The starting design was a helical minibinder of 94 residues, modelled with its second and third helices against a putative oxidoreductase from Chloroflexota. Every structure and binding outcome described here was computed rather than measured.

Target sequence, possibly a single domain: MKIEDSVVLITGGAIRLGRAHGLYLAQRGAHVALTYLPHEPGLETKREIEALGVRCTATVLDVRDLNAMQRWVVQTAEEFGRIDVLINNASPWLMRPFLEVTEAEYDLCNDVTCKAAFFCTQAVAPFMLQQGRGVVINVADLSVYEVWPMLGHHAIAKAGVVQLTRYAARELGPTIRVNAVAPGPVLLPPDFTPEQIEEARARTLVKRLGQPEDVSRVIALLIEHDYLTGHVYFIDGGQLFSH

Starting binder: GISKKEGKKEIKKIMKELTKLLEKHIKSLGDDNLYQKVVAKLAIKIIDKAFKEGITKVKTKNQILVAMHVAAGGNEKIKEATKRLQKVYDRMLQ

Predicted structure:
Amino acid sequence: MKIEDSVVLITGGAIRLGRAHGLYLAQRGAHVALTYLPHEPGLETKREIEALGVRCTATVLDVRDLNAMQRWVVQTAEEFGRIDVLINNASPWLMRPFLEVTEAEYDLCNDVTCKAAFFCTQAVAPFMLQQGRGVVINVADLSVYEVWPMLGHHAIAKAGVVQLTRYAARELGPTIRVNAVAPGPVLLPPDFTPEQIEEARARTLVKRLGQPEDVSRVIALLIEHDYLTGHVYFIDGGQLFSH
Amino acid sequence: GISKKEGKKEIKKIMKELTKLLEKHIKSLGDDNLYQKVVAKLAIKIIDKAFKEGITKVKTKNQILVAMHVAAGGNEKIKEATKRLQKVYDRMLQ
């Protein structure tokens, strides 16, 4: 589908990859509805997106609140008149040794990353079906495909997102296309040491860190290319093949 | 299975029943049920579009069934009618 004048919903859209995707698509004429948590700079991101000449809404929303998420979807459809793209990007980052993960930490990770992506996809589906087309992009990562220390609960949730992608593509096709992106080292955690940064770079086959825009360009392709559904797309500089 | 003529007639009957059930469901929903009300209205529009475009096509089957499952919420009559619709589609399109 055409990106210009499309309406793009982004969970966790105020910071990091979510912000980058919103800005990238807005530069190409998309209107953006994003969610953010109370401590995040959602209104600043909204202003940055609007400066690109498009409409933007920014809503404080914990995606675990399914009723509030459903209200957000309806309010967005009322505001923009359509829903074309959903980017399920919200995900916590919580490192815990395997034996120290509490049930509450496990549930937080899975409820935000996997459960919310499932129900947000479900919530937008009737609008996309009535319109006759839609696109869902799920943000996974490489932890599904290689072992990351202290992130077992995270990797399980991201694996659920990969399987959600396959099932939703089958169940909602042909009208709604559903794909996942699995970013590599395109935006490292801000607390990485110089040694950790160099290790991340060295693990790639291209021997450089990516940028958030490397992922955004693939998301744009997945929006535009009507033959692509049901798959995971890696943007990792070859990291999976480095070992 | 059943004949395509018999299946098409039964699908039309169930879809008309679903429209009436959805209209009643909308009337029973209060303002605190905005999402459910909007989705039920969208489900009716999808049924109307299906009558115009062809109720026996695989694409139309998938669109209707997804829409009905989401719109049913906790409404048992809509759930039951949707199950009957699914069964007729399965018997006819095999």

Helix 2 lay along a largely nonpolar strip. Its L34, Y35 and V38 gathered around target V74, with Y35 also hydrogen bonding to the backbone of target A123, while V39, L42, K45 and I46 covered the target's P126, F127, L129 and Q130. Helix 3 lay alongside, reaching from target P126 to the loop formed by G173, P174 and T175.

## Trial 1: T60I

The substitution T60I left the ranking essentially unchanged and was not kept. Neither threonine nor the more hydrophobic isoleucine made lasting contact with the target from this position in helix 3.

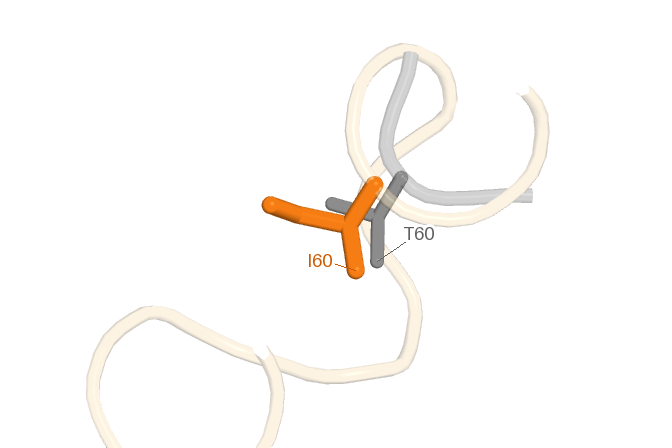
T60I, with the old side chain gray and the new one orange; target residues, blue in other close-ups, are too distant to be drawn. Here and below, any dashes link polar atoms that lie close in one sampled model; the text follows the consensus of the predictions, so the two can differ.

## Trial 2: V38D, V39M and A67E

Together, V38D, V39M and A67E ranked far lower than the start. V38 had rested against target V74 and F127, V39 against target P126, and A67 had grazed target L129. The variant could not be placed reliably. Two carboxylates facing nonpolar surface are a plausible cause, since burying charge is costly, though the longer methionine may have contributed.

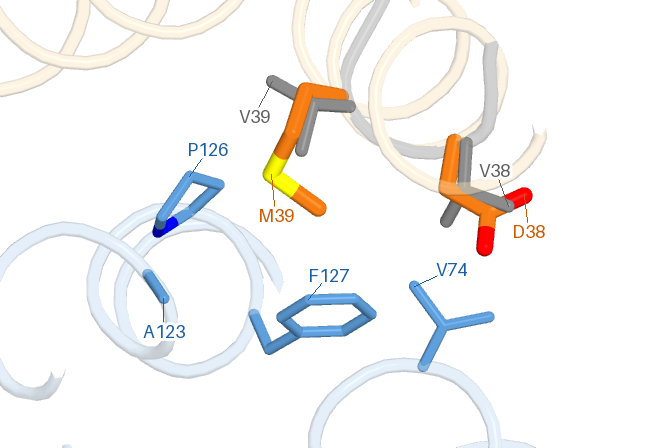
V38D and V39M, laid onto the earlier pose, with target V74, A123, P126 and F127.

## Trial 3: K49L and V70L

With K49L and V70L, the design was predicted to bind more tightly, and it became the running best. Binder L70 kept the valine's contact with target P126 and also reached Q122, whereas binder position 49 only brushed target Q130 before and after. The longer leucine may have filled space at the interface, but neither substitution was tested alone. The gain came although helix 3 lost some packing against target L129, L172 and P174.

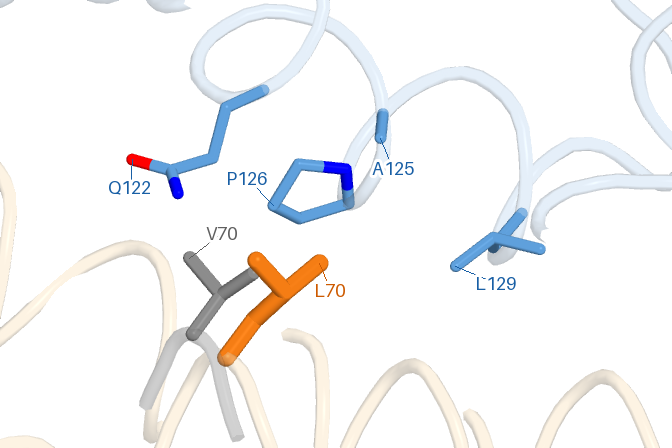
V70L beside target Q122, A125, P126 and L129.

## Trial 4: M15L, K59R and Q63A

The combination of M15L, K59R and Q63A ranked higher than the running best, and all three were carried forward. K59 had touched target G132 and hydrogen bonded to its backbone; arginine lay against target P174 instead. Q63A gave up a hydrogen bond to the backbone of target L129, leaving a glancing contact, and position 15 in helix 1 stayed out of the interface. Those hydrogen bonds were apparently dispensable in this combination, though the source of the gain is unresolved.

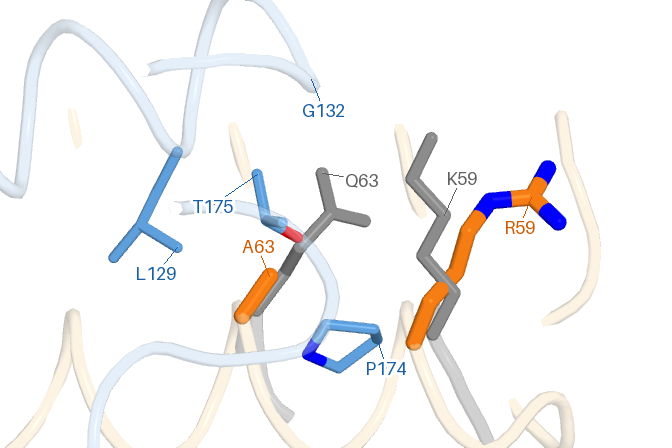
K59R and Q63A with target L129, G132, P174 and T175.

## Trial 5: L34M and V66Y

The pair L34M and V66Y was predicted to be very harmful. Methionine preserved the contact with target V74. Tyrosine retained the valine's packing against target L129 and L172 and added contact with E171, including a hydrogen bond to its backbone, while binder N62 lost target P174. The contacts do not readily explain so large a drop, though the aromatic ring may have been hard to accommodate.

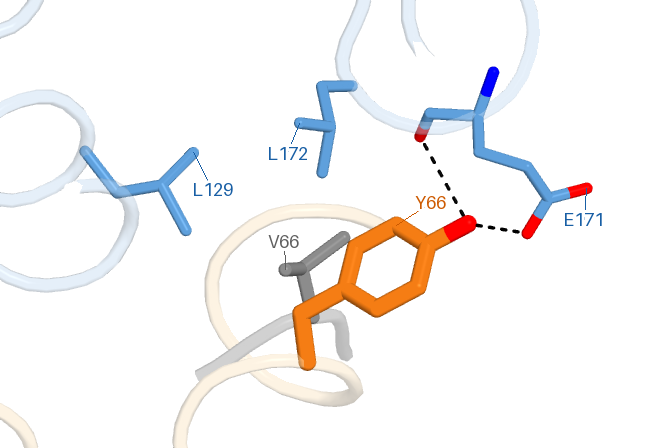
V66Y with target L129, E171 and L172.

## Trial 6: V39A and K45R

A variant carrying V39A and K45R was predicted to bind much more weakly. V39 had covered target P126 and K45 had lain against target Q130, but the variant had no dependable binding position. Although both changes look modest, alanine may have left the proline ring poorly covered, or arginine's broad tip may have fitted badly.

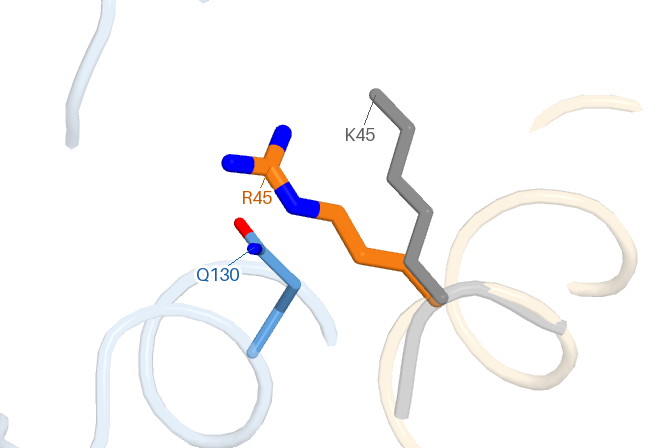
K45R, laid onto the earlier pose, with target Q130.

## Trial 7: Y35R

On its own, Y35R ranked far lower. The tyrosine had nestled among target Q70, V74 and A123 and hydrogen bonded to the A123 backbone; with arginine, the arrangement of the complex became uncertain. Arginine can also donate hydrogen bonds, but its flexible, charged side chain was probably a poor replacement for a rigid ring.

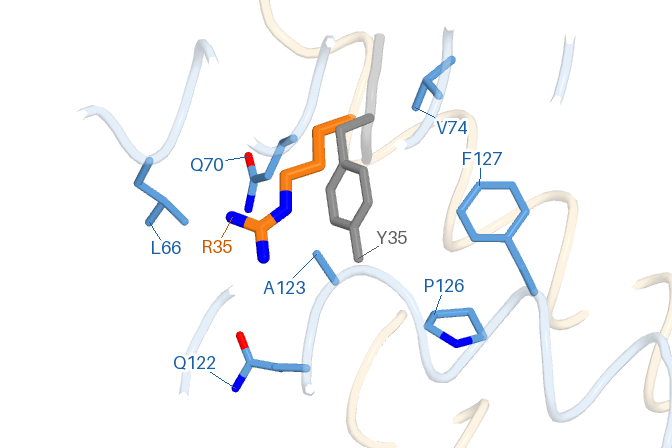
Y35R, laid onto the earlier pose, with target residues including Q70, V74 and A123.

## Trial 8: Y35H, V38L and N62L

Predicted binding was much weaker with Y35H, V38L and N62L. The original residues had held the patch around target V74 and, through N62, target P174. No trustworthy placement emerged for the variant. Histidine's shorter, more polar ring may have failed to reproduce tyrosine's reach, although either leucine could share the blame.

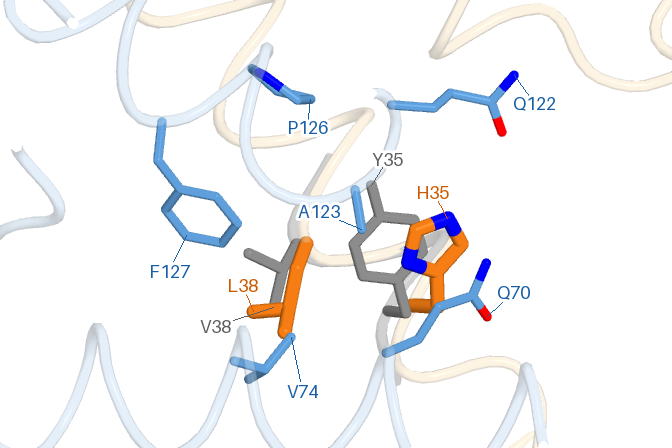
Y35H and V38L, laid onto the earlier pose, near target Q70, V74, A123 and F127.

## Trial 9: V38W, I46V and L70G

The set V38W, I46V and L70G ranked far below the running best. It altered the side chains facing target V74 and F127, L129 and Q130, and Q122 and P126, respectively, and the new contacts could not be assigned with confidence. Tryptophan may have crowded its site, while valine and glycine offered less nonpolar surface. Glycine also tends to destabilize helices.

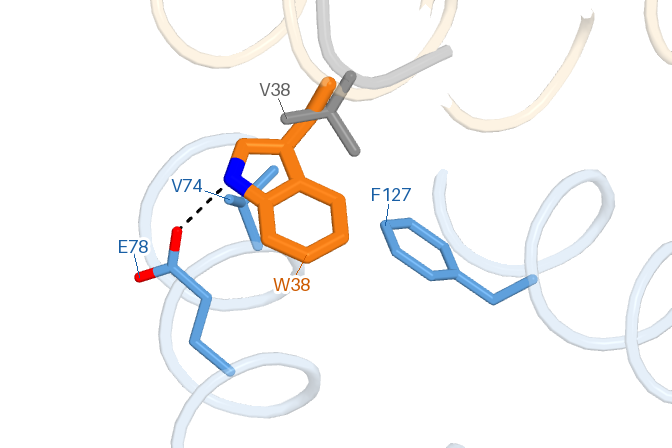
V38W with target V74, E78 and F127.

## Trial 10: L42I, V66A and A67L

Combining L42I, V66A and A67L was predicted to be harmful. I42 still met target P126, F127 and Q130, and L67 gained packing against target P126 and L129. However, A66 lost target L172 and only skimmed L129, while binder I46 and N62 lost their hold on target L129 and P174, respectively. Added bulk at position 67 apparently did not make up for the other changes.

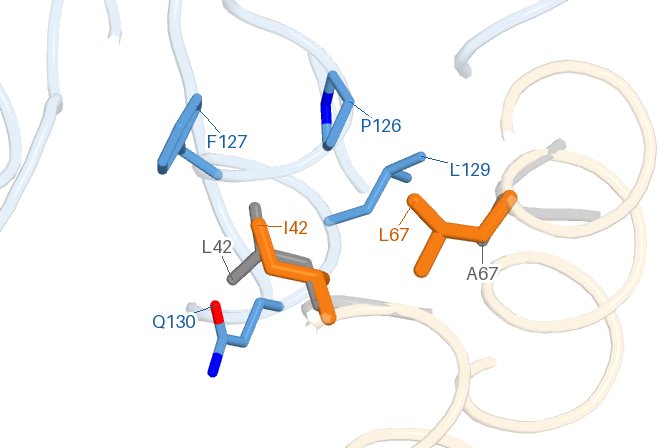
L42I and A67L with target P126, F127, L129 and Q130.

## Trial 11: Y35L, L42M and L70F

The design ranked far lower with Y35L, L42M and L70F. All three positions had been packed against the target, with L42 and L70 sharing target P126, and the variant gave no convincing complex. Leucine lacks both the ring and the hydroxyl of Y35, a likely cost, but the other two substitutions cannot be cleared.

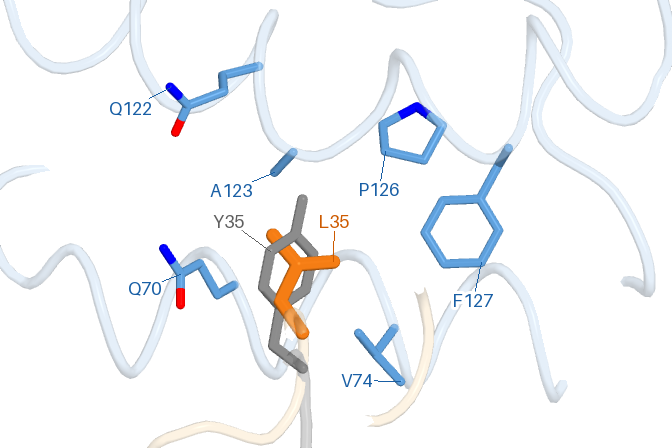
Y35L with target residues including Q70, V74 and A123.

## Trial 12: Y35V

The single substitution Y35V was predicted to weaken binding greatly. The binder's position became uncertain, as it had with arginine. Valine is presumably too short to span target Q70, V74 and A123, and its side chain cannot hydrogen bond, suggesting that hydrophobicity alone was insufficient here.

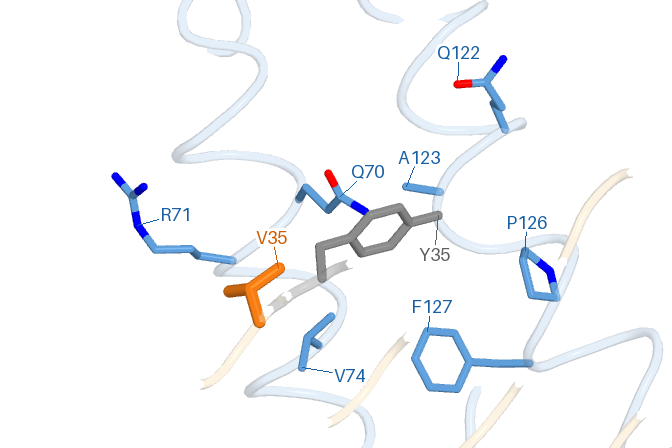
Y35V near target Q70, V74, A123 and F127.

## Trial 13: L34V

L34V was predicted to be harmless, but brought no gain and was not kept. Leucine had packed against target V74, which the shorter valine only just reached. This contact seems to have mattered much less than those of the neighbouring Y35.

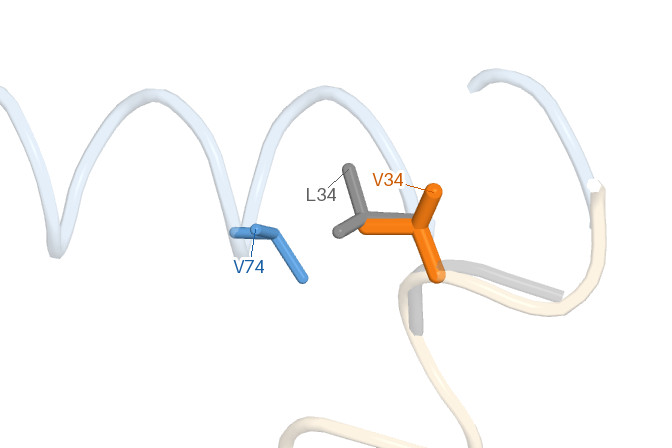
L34V beside target V74.

## Trial 14: T60I

Tried again on the running best, T60I ranked far higher and was carried forward. Position 60 still had no persistent target contact, but the binder shifted. Its V58 now packed against target P174, and its K61 hydrogen bonded to the backbones of target E171 and G173. In exchange, binder N62 left target P174, and binder L70 left target Q122 and P126.

Isoleucine may have acted indirectly, by changing how helix 3 sat within the binder. Because the same substitution was neutral in trial 1, its benefit seems to have depended on substitutions acquired since.

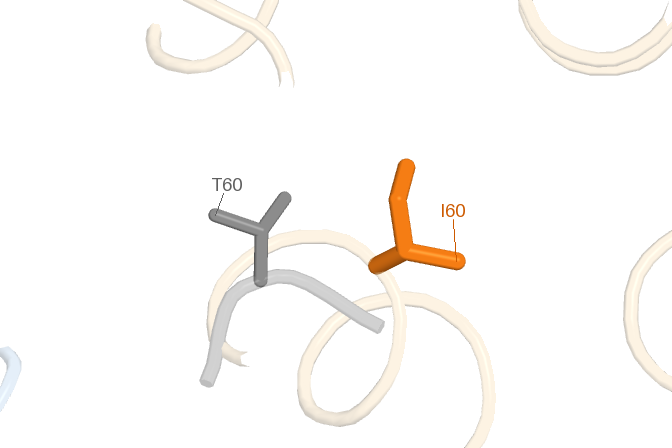
T60I, with no target residue near enough to be drawn.

## Trial 15: K77E

K77E made little difference to the ranking, and the running best stood. Neither lysine nor glutamate engaged the target steadily from helix 4, which probably explains why reversing the charge was tolerated.

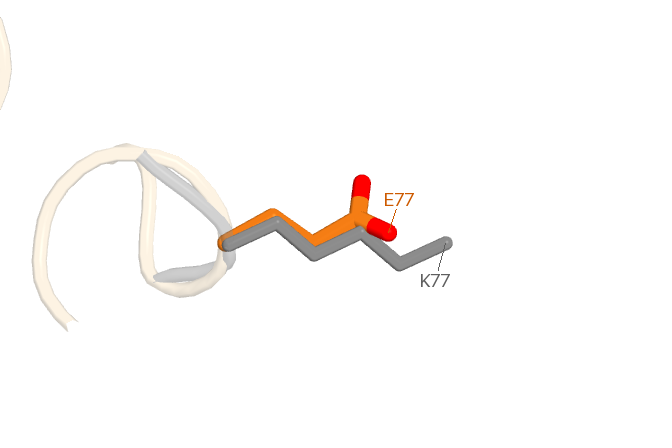
K77E, with no target residue within drawing range.

## Trial 16: Q36L and L42Y

With Q36L and L42Y, the design was predicted to bind more weakly. Position 36 lost a faint contact with target Q70, and Y42 kept target F127 and Q130 but lost P126. Leucine may fit among these three residues better than a flat ring does, although L42Y was not tested separately.

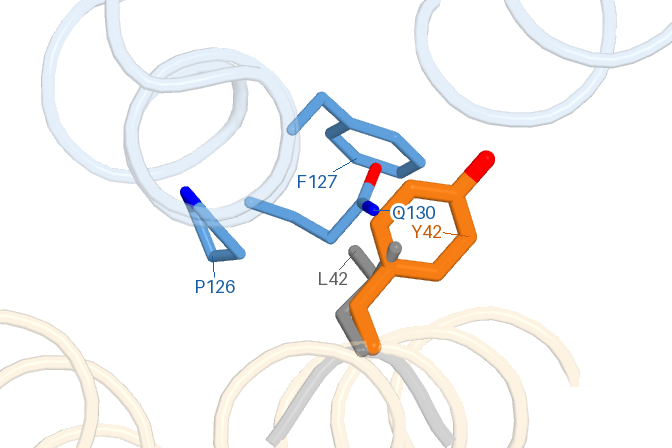
L42Y with target P126, F127 and Q130.

## Trial 17: V58I, N62R and V66A

Taken together, V58I, N62R and V66A were predicted to be strongly harmful. N62 had hydrogen bonded to target T175 and the L129 backbone; arginine instead bonded to the backbones of target R170, E171 and G173. I58 lost target P174, and A66 kept just a trace of the valine's packing on target L129 and none on P126.

The binder shifted, restoring contacts through R59 and L70 but losing the K61 hydrogen bonds and the packing of L65 on target L129. The new polar contacts apparently did not repay these losses.

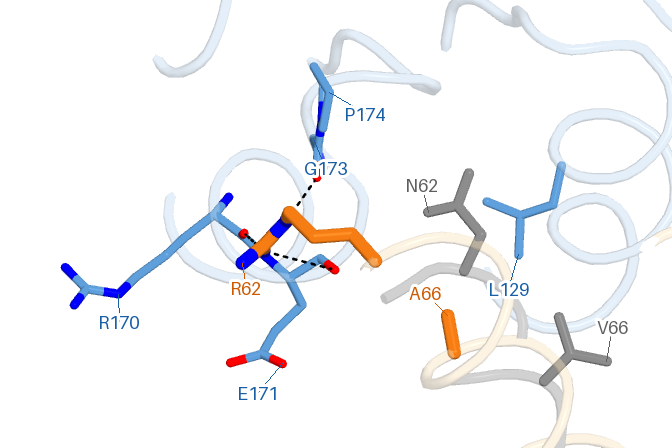
N62R and V66A, with the old binder laid onto the new pose, near target L129, R170, E171, G173 and P174.

## Trial 18: L34I, I46T and L65F

The variant with L34I, I46T and L65F ranked far lower. I34 only grazed target V74, and T46 lost target L129 while scarcely reaching Q130. F65 extended from target L129 to E171 and L172, but binder K61 lost its hydrogen bond to E171. Since a lighter contact at position 34 had been tolerated earlier, the small, polar threonine and the bulky phenylalanine are the likelier causes.

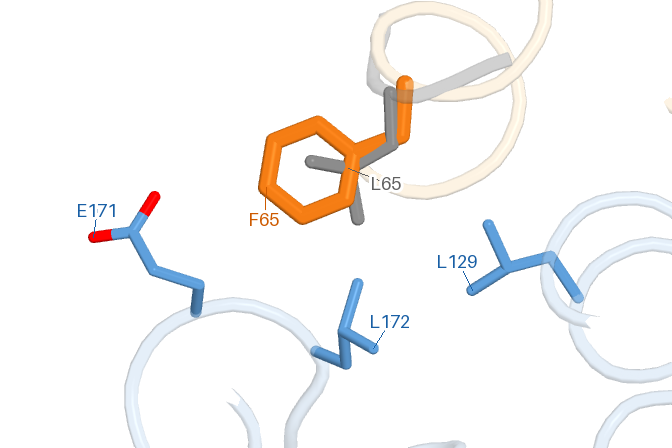
L65F with target L129, E171 and L172.

## The final design

The best design overall came from trial 14. It carried M15L, K49L, K59R, T60I, Q63A and V70L, ranked far higher than the start, and had a confidently predicted interface.

Final binder: GISKKEGKKEIKKILKELTKLLEKHIKSLGDDNLYQKVVAKLAIKIIDLAFKEGITKVRIKNAILVAMHLAAGGNEKIKEATKRLQKVYDRMLQ

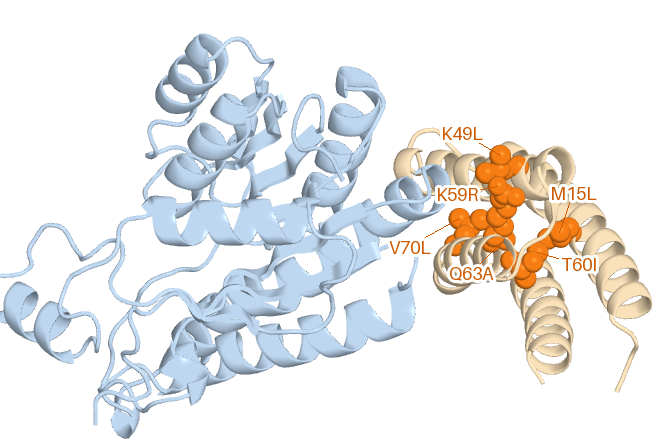
The final complex, with the target pale blue, the binder pale orange and side chains that differ from the start as orange spheres.

## What the predictions favor

The clearest preference was for tyrosine at binder position 35, with its ring against target Q70, V74 and A123 and a hydrogen bond to the A123 backbone. Every variant lacking it ranked far lower. Along the rest of helix 2, the predictions favored aliphatic V38, V39, L42 and I46 over target V74 and the stretch from P126 to Q130, though this evidence came from combined substitutions. Position 34 tolerated a smaller side chain.

On helix 3, the favored arrangement placed binder V58 on target P174, L65 and V66 on target L129, and H69 on target Q122 and P126, with polar K61 and N62 hydrogen bonding to the target backbone. Isoleucine at position 60 appeared to support this arrangement from outside the interface, once the earlier substitutions were present. The predictions argue against replacing Y35 and, more tentatively, against putting charge on the nonpolar strip, shrinking the side chains at 39, 46 or 66, or introducing aromatic rings at 38, 42, 65 or 66, even where they add contacts.